The target is a bacterial protein of the WbqC-like family.

Target sequence: MKNRIVILQPSYLPWLGYFDQIAKTDIFVFYDDVLYTKNDWRNRNRIKSPQGAIWLTIPVSLPGRIRNQTLINQAVISDLSILKRHLKAIELNYKKALYFSDVYDLLSKIMMKKYLCLADLTIDLTMEISNYLQIKHVTFMRSSSLNIHDSYPTGRLIKLCKYFDADNYLTGASAKNYLDENSFGKSGIILNYQDYKHPIYHQLWGDFIPYLSVVDLLFNHGRNSLEILINE

Starting minibinder sequence: MKFKNPSKLTPEMLADEEFLKKFLENGVEQLEKKGMSKEEARKKVEEFIRLVKEGKTTLDDVIDKDPNSPLVDIVWDFFMKYGLFNPV

This is the structural model for those sequences.
């Protein structure tokens, strides 16, 4: 019963709402062959420290392409030692969390691997976290593995929906600002916009900070995280 | 449609009166939570808005200098709160 799709760019250790979309769909397509956006969610996210939120940023290079025309799947990790530094920062800030060992082992398993392409790392992490959350009925796919093209952005999304025989497209609220809703309607595809209500949950280090990486939830709540993450 | 690159803060966004009002209110609130007086917070956010609208700075410039700047968090939290994060 595969009738709902999400098409979303791969991102580094995404926020709770990203996994809410994964949990609510039958097909999740990593949109890895669209333009790379500098200083965005692709290569960085936030964790919590005693001094507030801090950024973990993967340095990337955009080889062989003019800077403004590089696709997400073409971004290369320019300093692999950064992943050990991110693991160290994670350890320092989350070692007192109830589920530290479980989640640290989960992340280490992936982040200690030798990656060339940023998207390969971020997709592996997202899929492993989804598995840890026990999200089991989702089929993952990369748009780059499909021979589906359209110079009109909404047109391509519709073609991807049709390729998977999906009649329900779930997307973030910001898509209202640029999607051609009429074209989706004419194609028989129902648009659903996520209206994610960020939960309040136990965190280390003082007052609650929303919109952090999902790892903040995982370290503090472990396998109970999906329950908290899913917006009722 | 309205915002060509919604994950960035652009002069076009800040020219929209509704966006500008919400962005300023949210930014002042966030800086107050970090211990800044309301008057100082407003001045700081208004200065940032002015510099972006004049083309004298960008969010990328701020992030490149200091990714942990409170201005980065203001923009990030605002985009998340009002659903301006572009998933595609």
């Amino acid at each position: 019963m595969k009738n709902r799709i999400v098409i979303l760019q791969p991102s580094y250790l995404p926020w709770l709402g990203y996994f809410d979309q994964i949990a609510k769909t039958d097909i999740f397509v990593f949109y890895d062959d669209v333009l790379y956006t500098k200083n965005d969610w692709r290569n960085r996210n936030r964790i919590k420290s005693p001094q507030g939120a801090i950024w973990l940023t993967i340095p990337v290079s955009l080889p062989g392409r003019i800077r403004n025309q590089t696709l997400i799947n073409q971004a290369v990790i320019s300093d692999l030692s950064i992943l050990k530094r991110h693991l160290k920062a994670i350890e320092l800030n989350y070692k007192k969390a109830l589920y530290f060992s479980d989640v640290y082992d989960l992340l280490s398993k992936i982040m200690m691997k030798k990656y060339l392409c940023l998207a390969d790392l971020t997709i592996d992490l997202t899929m492993e976290i989804s598995n840890y959350l026990q999200i089991k009925h989702v089929t993952f796919m990369r748009s780059s593995s499909l021979n589906i093209h359209d110079s009109y952005p909404t047109g391509r999304l519709i073609k991807l929906c049709k390729y998977f025989d999906a009649d329900n497209y779930l997307t973030g609220a910001s898509a209202k600002n640029y999607l051609d809703e009429n074209s989706f309607g004419k194609s028989g595809i129902i648009l659903n916009y996520q209206d994610y209500k960020h939960p309040i949950y136990h965190q280390l280090w003082g007052d609650f900070i929303p919109y952090l990486s999902v790892v903040d939830l995982l370290f503090n709540h472990g396998r109970n995280s999906l329950e908290i993450l899913i917006n009722e | 449609m309205k915002f060509k690159n919604p994950s960035k803060l652009t002069p076009e966004m800040l020219a929209d009166e509704e966006f500008l009002k919400k962005f300023l209110e949210n930014g002042v609130e966030q800086l107050e939570k970090k211990g800044m007086s309301k008057e100082e917070a407003r001045k700081k956010v208004e200065e940032f808005i002015r510099l972006v609208k004049e083309g004298k700075t960008t969010l990328d410039d701020v992030i490149d200098k200091d990714p942990n700047s409170p201005l980065v968090d203001i923009v990030w939290d605002f985009f998340m709160k009002y659903g301006l994060f572009n998933p595609v």

All structures here are computer models, and the changes in binding estimated from them have not been tested by experiment.

The first variant, F85L, leaves predicted binding unchanged. Phe85, in the binder's C-terminal loop, lies against target Trp41, and its backbone hydrogen-bonds to target Ser174. Leucine keeps the tryptophan contact but loses the hydrogen bond. A smaller, nonaromatic side chain seems adequate for this packing, though it offers no advantage, and the starting design remains the parent.

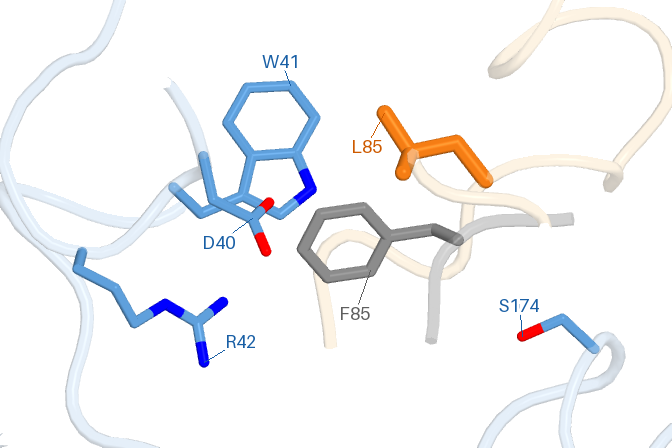
F85L near target Trp41 and Ser174, with the old side chain in gray, the new one in orange and target residues in blue. These views use one predicted model apiece and draw its polar contacts as dashes; only those that persist from model to model count as bonds in the text.

K81Y ranks worse and is discarded. Lys81, in binder helix 5, only grazes target Tyr211. The tyrosine variant cannot be placed on the target with confidence, so there are no reliable new contacts to explain the result.

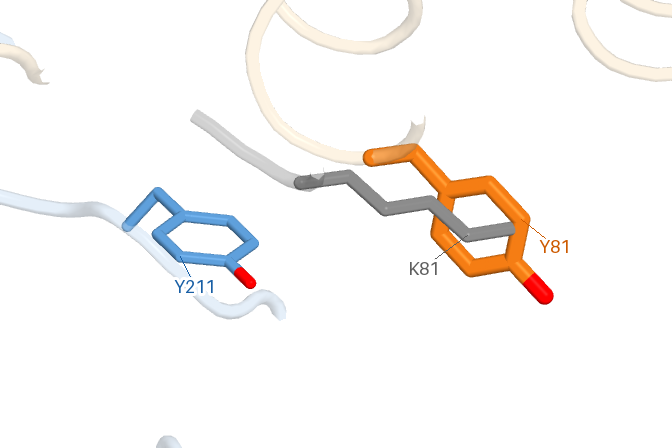
K81Y beside target Tyr211.

With W76V, predicted binding is improved. Trp76, also in helix 5, packs against target Trp41, Arg46 and Trp55. Valine still reaches both tryptophans but not the arginine, and binder Phe85 loses contact with Trp41. Since less contact gives a better result, the indole may have been too bulky to sit comfortably among these large side chains. This variant becomes the parent.

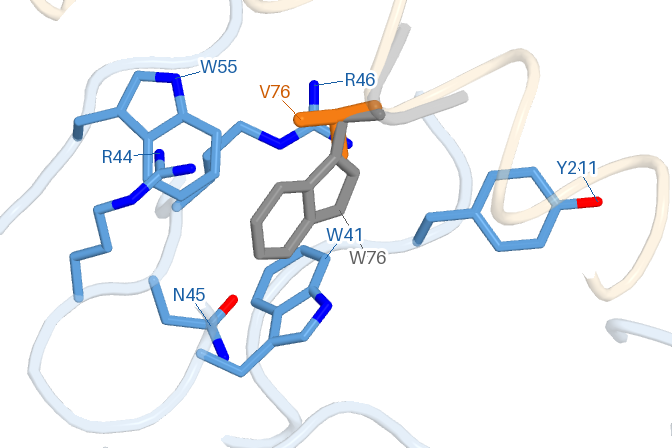
W76V among target Trp41, Arg46, Trp55 and Tyr211.

F85Y is predicted to be helpful and is carried forward. In the parent, Phe85 now rests on target Trp15. Tyrosine preserves that packing and forms a hydrogen bond to target Gln194, although the backbone bond to Ser174 is absent from this model. The added hydroxyl is the likely source of the gain, because it reaches a polar partner that neither phenylalanine nor leucine can engage with its side chain.

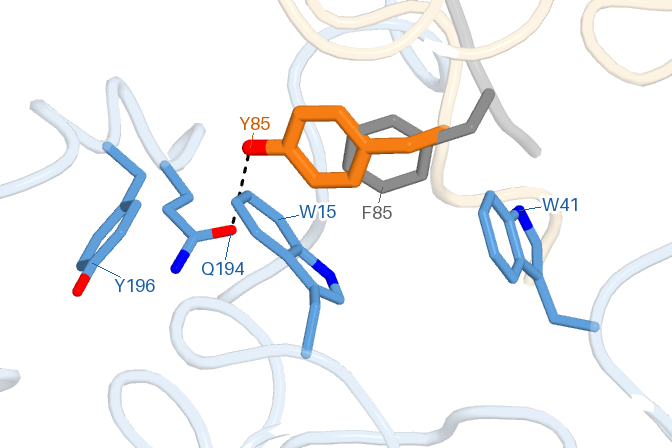
F85Y with target Trp15, Trp41, Gln194 and Tyr196.

The predicted effect of P87A is positive. Pro87, near the binder's C terminus, makes only glancing contact with target Leu8, Ser174 and Tyr178. Alanine packs against target Gly172 and Ala175, and its backbone hydrogen-bonds to Thr171. Removing the proline ring frees a backbone NH and relaxes the chain's geometry, which probably lets the loop settle against these small residues. Ala87 joins the parent.

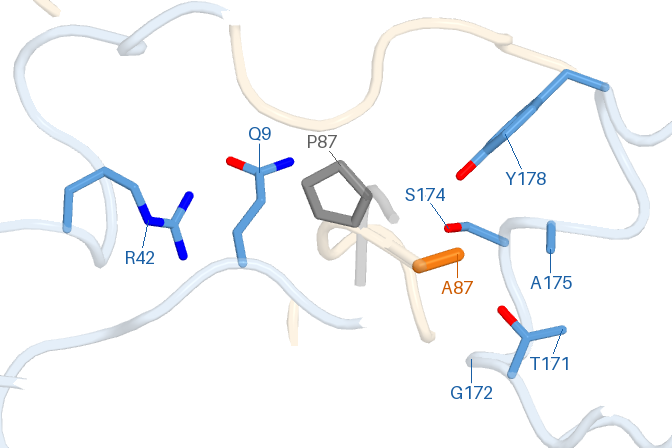
P87A alongside target Thr171, Gly172, Ser174, Ala175 and Tyr178.

K2N ranks level with the parent and is not kept. Lys2, in the binder's N-terminal loop, just brushes target Asn177. Asparagine lies elsewhere, against target Val34 and Leu35, with a hydrogen bond to the Leu35 backbone, while binder Phe3 gains contact with target Pro153, Leu157 and Tyr178. So much rearrangement without benefit suggests that this end of the binder has no strongly preferred position.

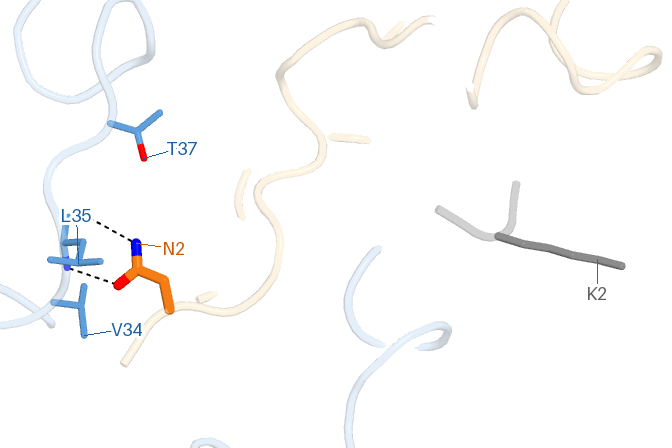
K2N near target Val34, Leu35 and Thr37, with the old binder superimposed on the new pose.

The double mutation F3Y/N68Q ranks better and supplies the next parent. In the N-terminal loop, Phe3 has a backbone hydrogen bond to target Asn177, whereas Tyr3 only skims Asn177 and Ser174. In the loop before helix 5, Asn68 packs on target Trp55 and hydrogen-bonds to its backbone; the longer glutamine does both and also reaches target Ile54. Binder Gly83 gains a backbone-to-backbone bond with target Ser174, while binder Pro67 loses its bond to Trp55. This variant alone cannot show which mutation is responsible.

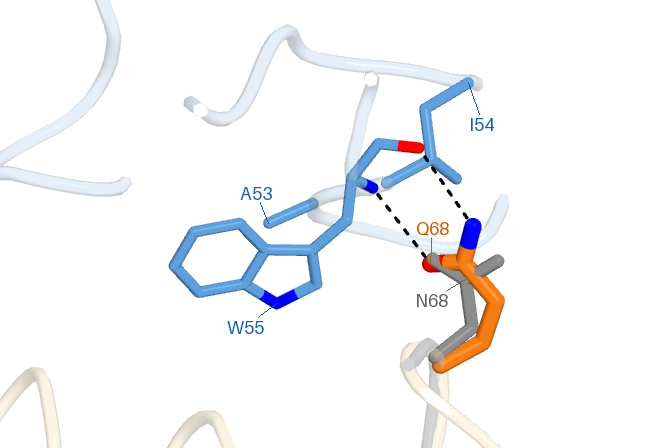
N68Q against target Ala53, Ile54 and Trp55.

A87G reduces predicted binding, so alanine stays. Glycine gives up the packing on target Ala175, and its backbone bonds to Ser174 instead of Thr171. Nearby, binder Tyr85 shifts from target Trp15 to Trp41 and loses its hydrogen bonds to Gln194 and Ser174, the latter of which the parent had regained. New contacts from binder Pro6 to target Asn177 and binder Ile63 to target Arg44 do not compensate. Alanine appears to offer a useful balance, less constrained than proline but with a methyl group that helps seat the loop.

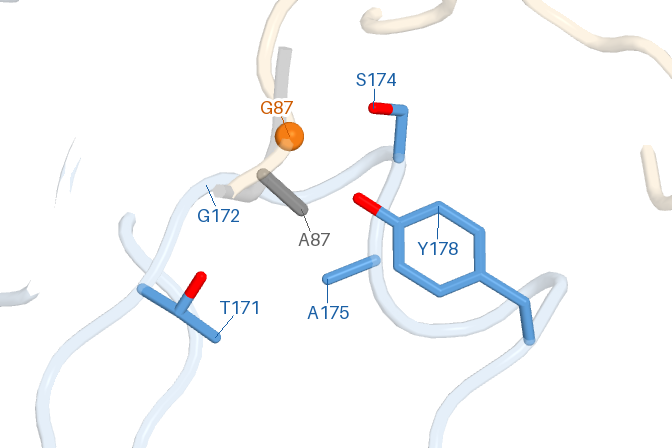
A87G near target Thr171, Gly172, Ser174 and Ala175.

M80K is predicted to be strongly harmful and is rejected. Met80 projects from helix 5 into an aromatic cluster formed by target Trp15, Trp41 and Tyr211. Lysine touches the same rings, and the only contact lost is a hydrogen bond from binder Asn86 to target Arg42. The likely cost is that of withdrawing a charged amino group from water into a largely nonpolar site. A side chain can fit a space and still have unsuitable chemistry for it.

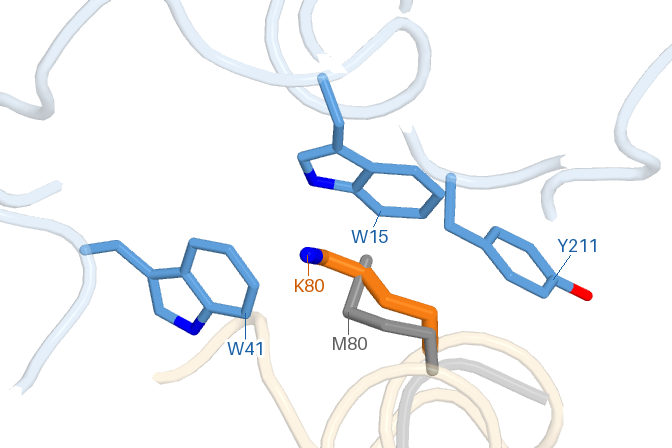
M80K among target Trp15, Trp41 and Tyr211.

For K4Q, predicted binding is unchanged. Lys4, in the N-terminal loop, lies along target Tyr178, which glutamine scarcely reaches. Neither this packing nor the positive charge appears to contribute much, and the parent is retained.

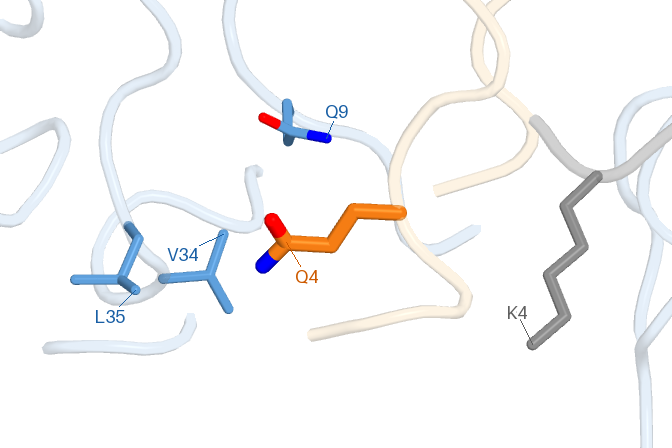
K4Q with target Gln9, Val34 and Leu35, the old binder being overlaid on the new pose.

The reversion Q68N is predicted to be harmless but is not adopted. Asparagine keeps the hydrogen bond to the backbone of target Trp55 and gives up the packing on Ile54 and Trp55, while binder Pro67 recovers its own bond to Trp55. Either amide therefore serves at this target strand. Because Tyr3 is still present, the earlier gain from F3Y/N68Q probably owes more to F3Y, although the faint contacts of Tyr3 do not explain why.

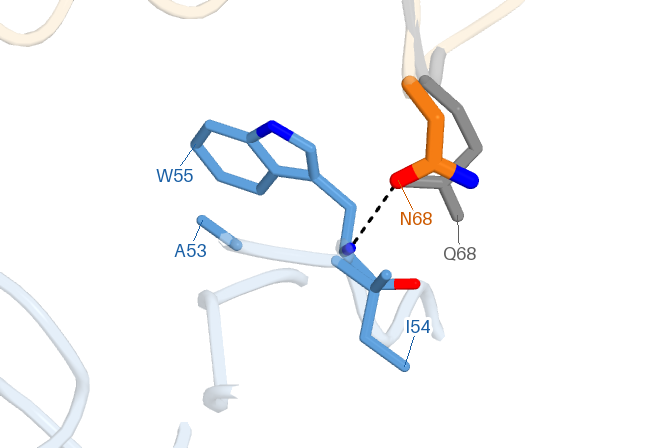
Q68N against target Ala53, Ile54 and Trp55.

K4F has a neutral predicted effect. Phenylalanine keeps the lysine's contact with target Tyr178 and adds one with Ser174, but binder Gly83 loses its backbone bond to that serine. Charged, polar and aromatic residues thus perform alike at position 4, and the parent keeps lysine.

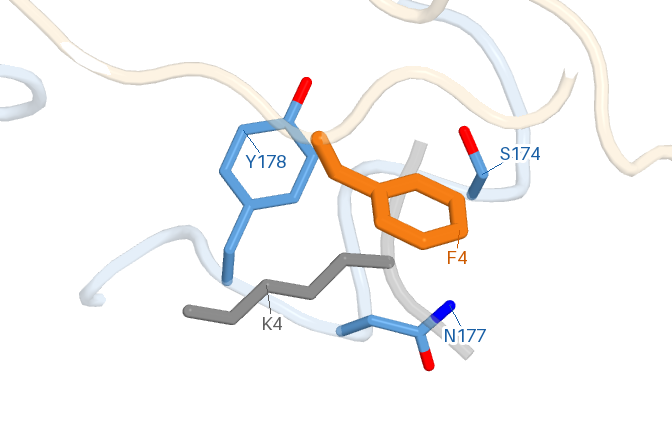
K4F near target Ser174, Asn177 and Tyr178, with the old binder superimposed on the new pose.

V76H ranks about the same as the parent, so valine remains. Histidine retains the packing on target Trp41 and Trp55, reaches Arg46, and hydrogen-bonds to Trp41 and the backbone of Tyr211. Binder Asn86 and Ala87 also gain contact with target Trp41 and Tyr178, respectively. The new bonds may only repay the cost of burying a polar ring. Tolerance of both histidine and valine supports the idea that tryptophan was too large.

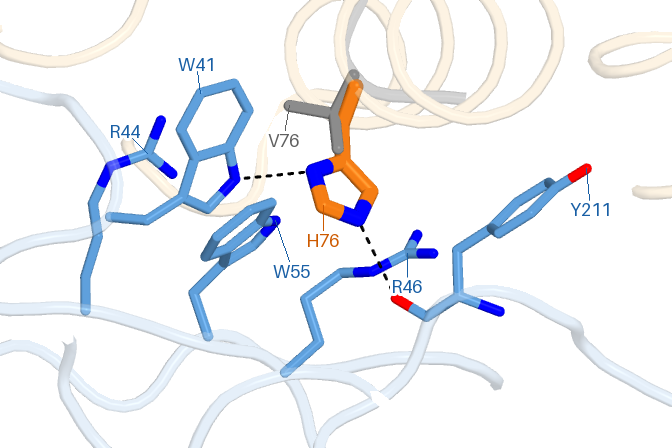
V76H among target Trp41, Arg46, Trp55 and Tyr211.

With K2H/Q68Y, predicted binding is greatly reduced, and both mutations are dropped. His2 finds no stable partner, though Lys2 had only a marginal contact with target Asn177. Tyr68 lies over target Gln51, Gly52 and Ile54, abandoning the glutamine's packing and hydrogen bond at Trp55. In helix 5, binder Asp77 loses its salt bridge to target Arg46. These losses suggest that the large ring at position 68 disturbs the interface, but the two mutations are not tested separately.

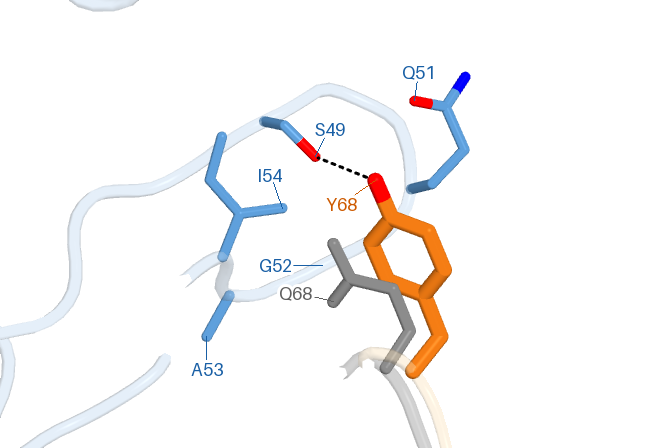
Q68Y beside target Gln51, Gly52 and Ile54, with the old binder overlaid on the new pose.

N5R/L84N ranks far worse and is set aside. Asn5, in the N-terminal loop, packs on target Tyr178, whereas arginine brings a positive charge close to target Arg42. In the C-terminal loop, Leu84 hardly touches target Ser174, and asparagine is similarly peripheral to Ser174 and Ala173. Its neighbors, however, lose hydrogen bonds: Tyr85 to target Ser174 and Gln194, and Asn86 to target Arg42. Charge repulsion, loss of a leucine that supports the loop, or both could be responsible.

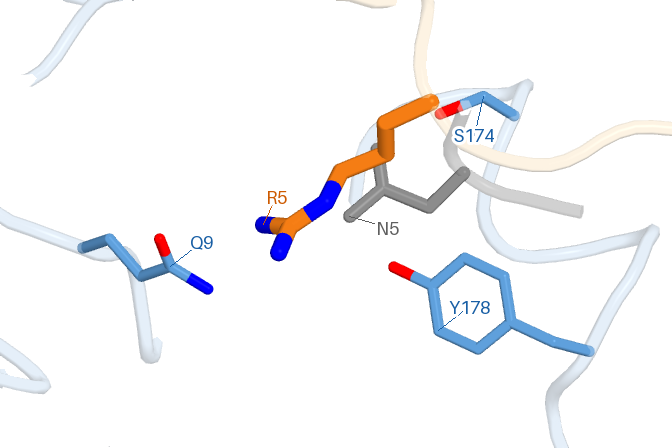
N5R near target Gln9, Ser174 and Tyr178.

M1L leaves predicted binding unchanged and is not taken up. The backbone of binder Met1 hydrogen-bonds to target Asn177, while leucine makes no persistent contact. Chain ends are often mobile, which may be why this bond counts for little.

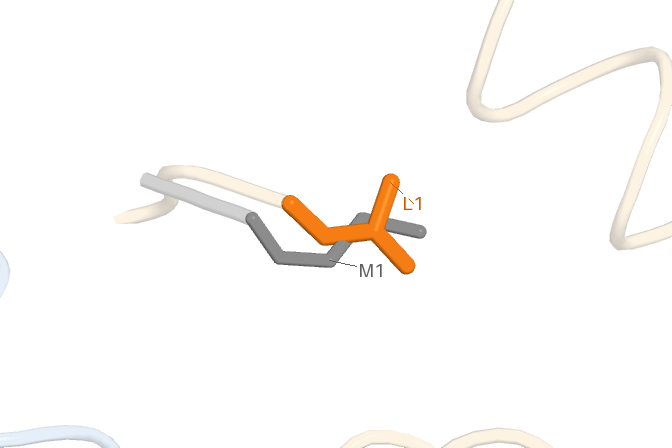
M1L, with no target residue close enough to be drawn.

The predicted effect of K8E is negative, so lysine is kept. Lys8, in the N-terminal loop, hydrogen-bonds to the backbone of target Lys38 and Asn39; glutamate has no lasting contact with the target. Lysine can donate hydrogen bonds to backbone carbonyls and a carboxylate cannot. Nearby target Asp40 may also disfavor the negative charge.

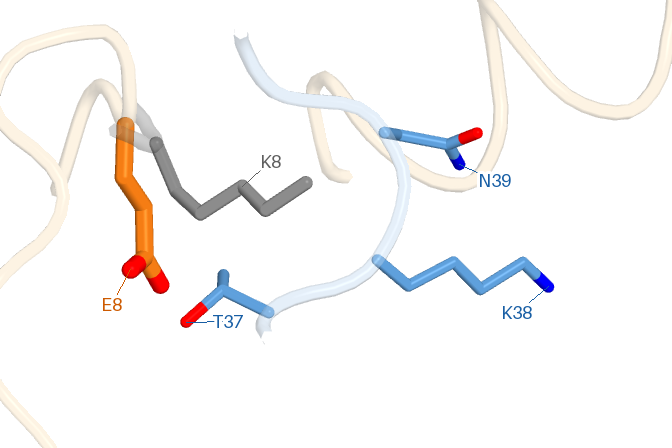
K8E beside target Thr37, Lys38 and Asn39.

The best design carries F3Y/N68Q/W76V/F85Y/P87A. It ranks far better than the starting design in predicted binding, and its interface is modeled with confidence.

Final sequence: MKYKNPSKLTPEMLADEEFLKKFLENGVEQLEKKGMSKEEARKKVEEFIRLVKEGKTTLDDVIDKDPQSPLVDIVVDFFMKYGLYNAV

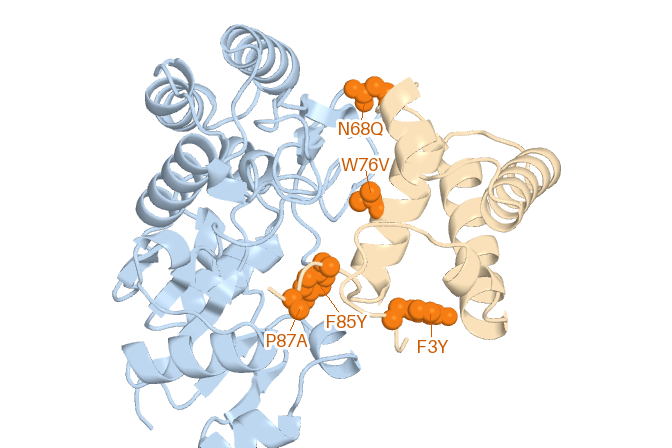
The final complex, with the target in pale blue, the binder in pale orange and side chains that differ from the start as orange spheres.

The predictions favor a binder that covers the target's aromatic residues with moderately sized, uncharged side chains. In helix 5, Met80 suits the cluster of target Trp15, Trp41 and Tyr211, and valine or histidine at position 76 fits against Trp41 and Trp55. In the C-terminal loop, tyrosine is preferred at 85, where it combines packing on target Trp15 with a bond to Gln194. Alanine is preferred at 87, close against target Thr171 and Ala175.

Polar contacts complete the modeled interface. Either asparagine or glutamine at binder position 68 bonds to the backbone of target Trp55, and binder Lys8 engages the backbone of target Lys38 and Asn39. Binder Asp73 and Asp77 pair with target Arg46, while binder Asp60 and Asp64 bond to target Asn39 and Asp64 also pairs with Lys38, though none of these aspartates is tested by mutation. Binder positions 1, 2 and 4 tolerate the single substitutions tried, and tyrosine is tentatively favored at 3.

The models argue against lysine at binder position 80 most strongly among single mutations, and also against tryptophan at 76, tyrosine at 81, proline or glycine at 87 and glutamate at 8. Tyrosine at 68 and arginine at 5 call for caution, although the evidence against each comes only from a double mutation.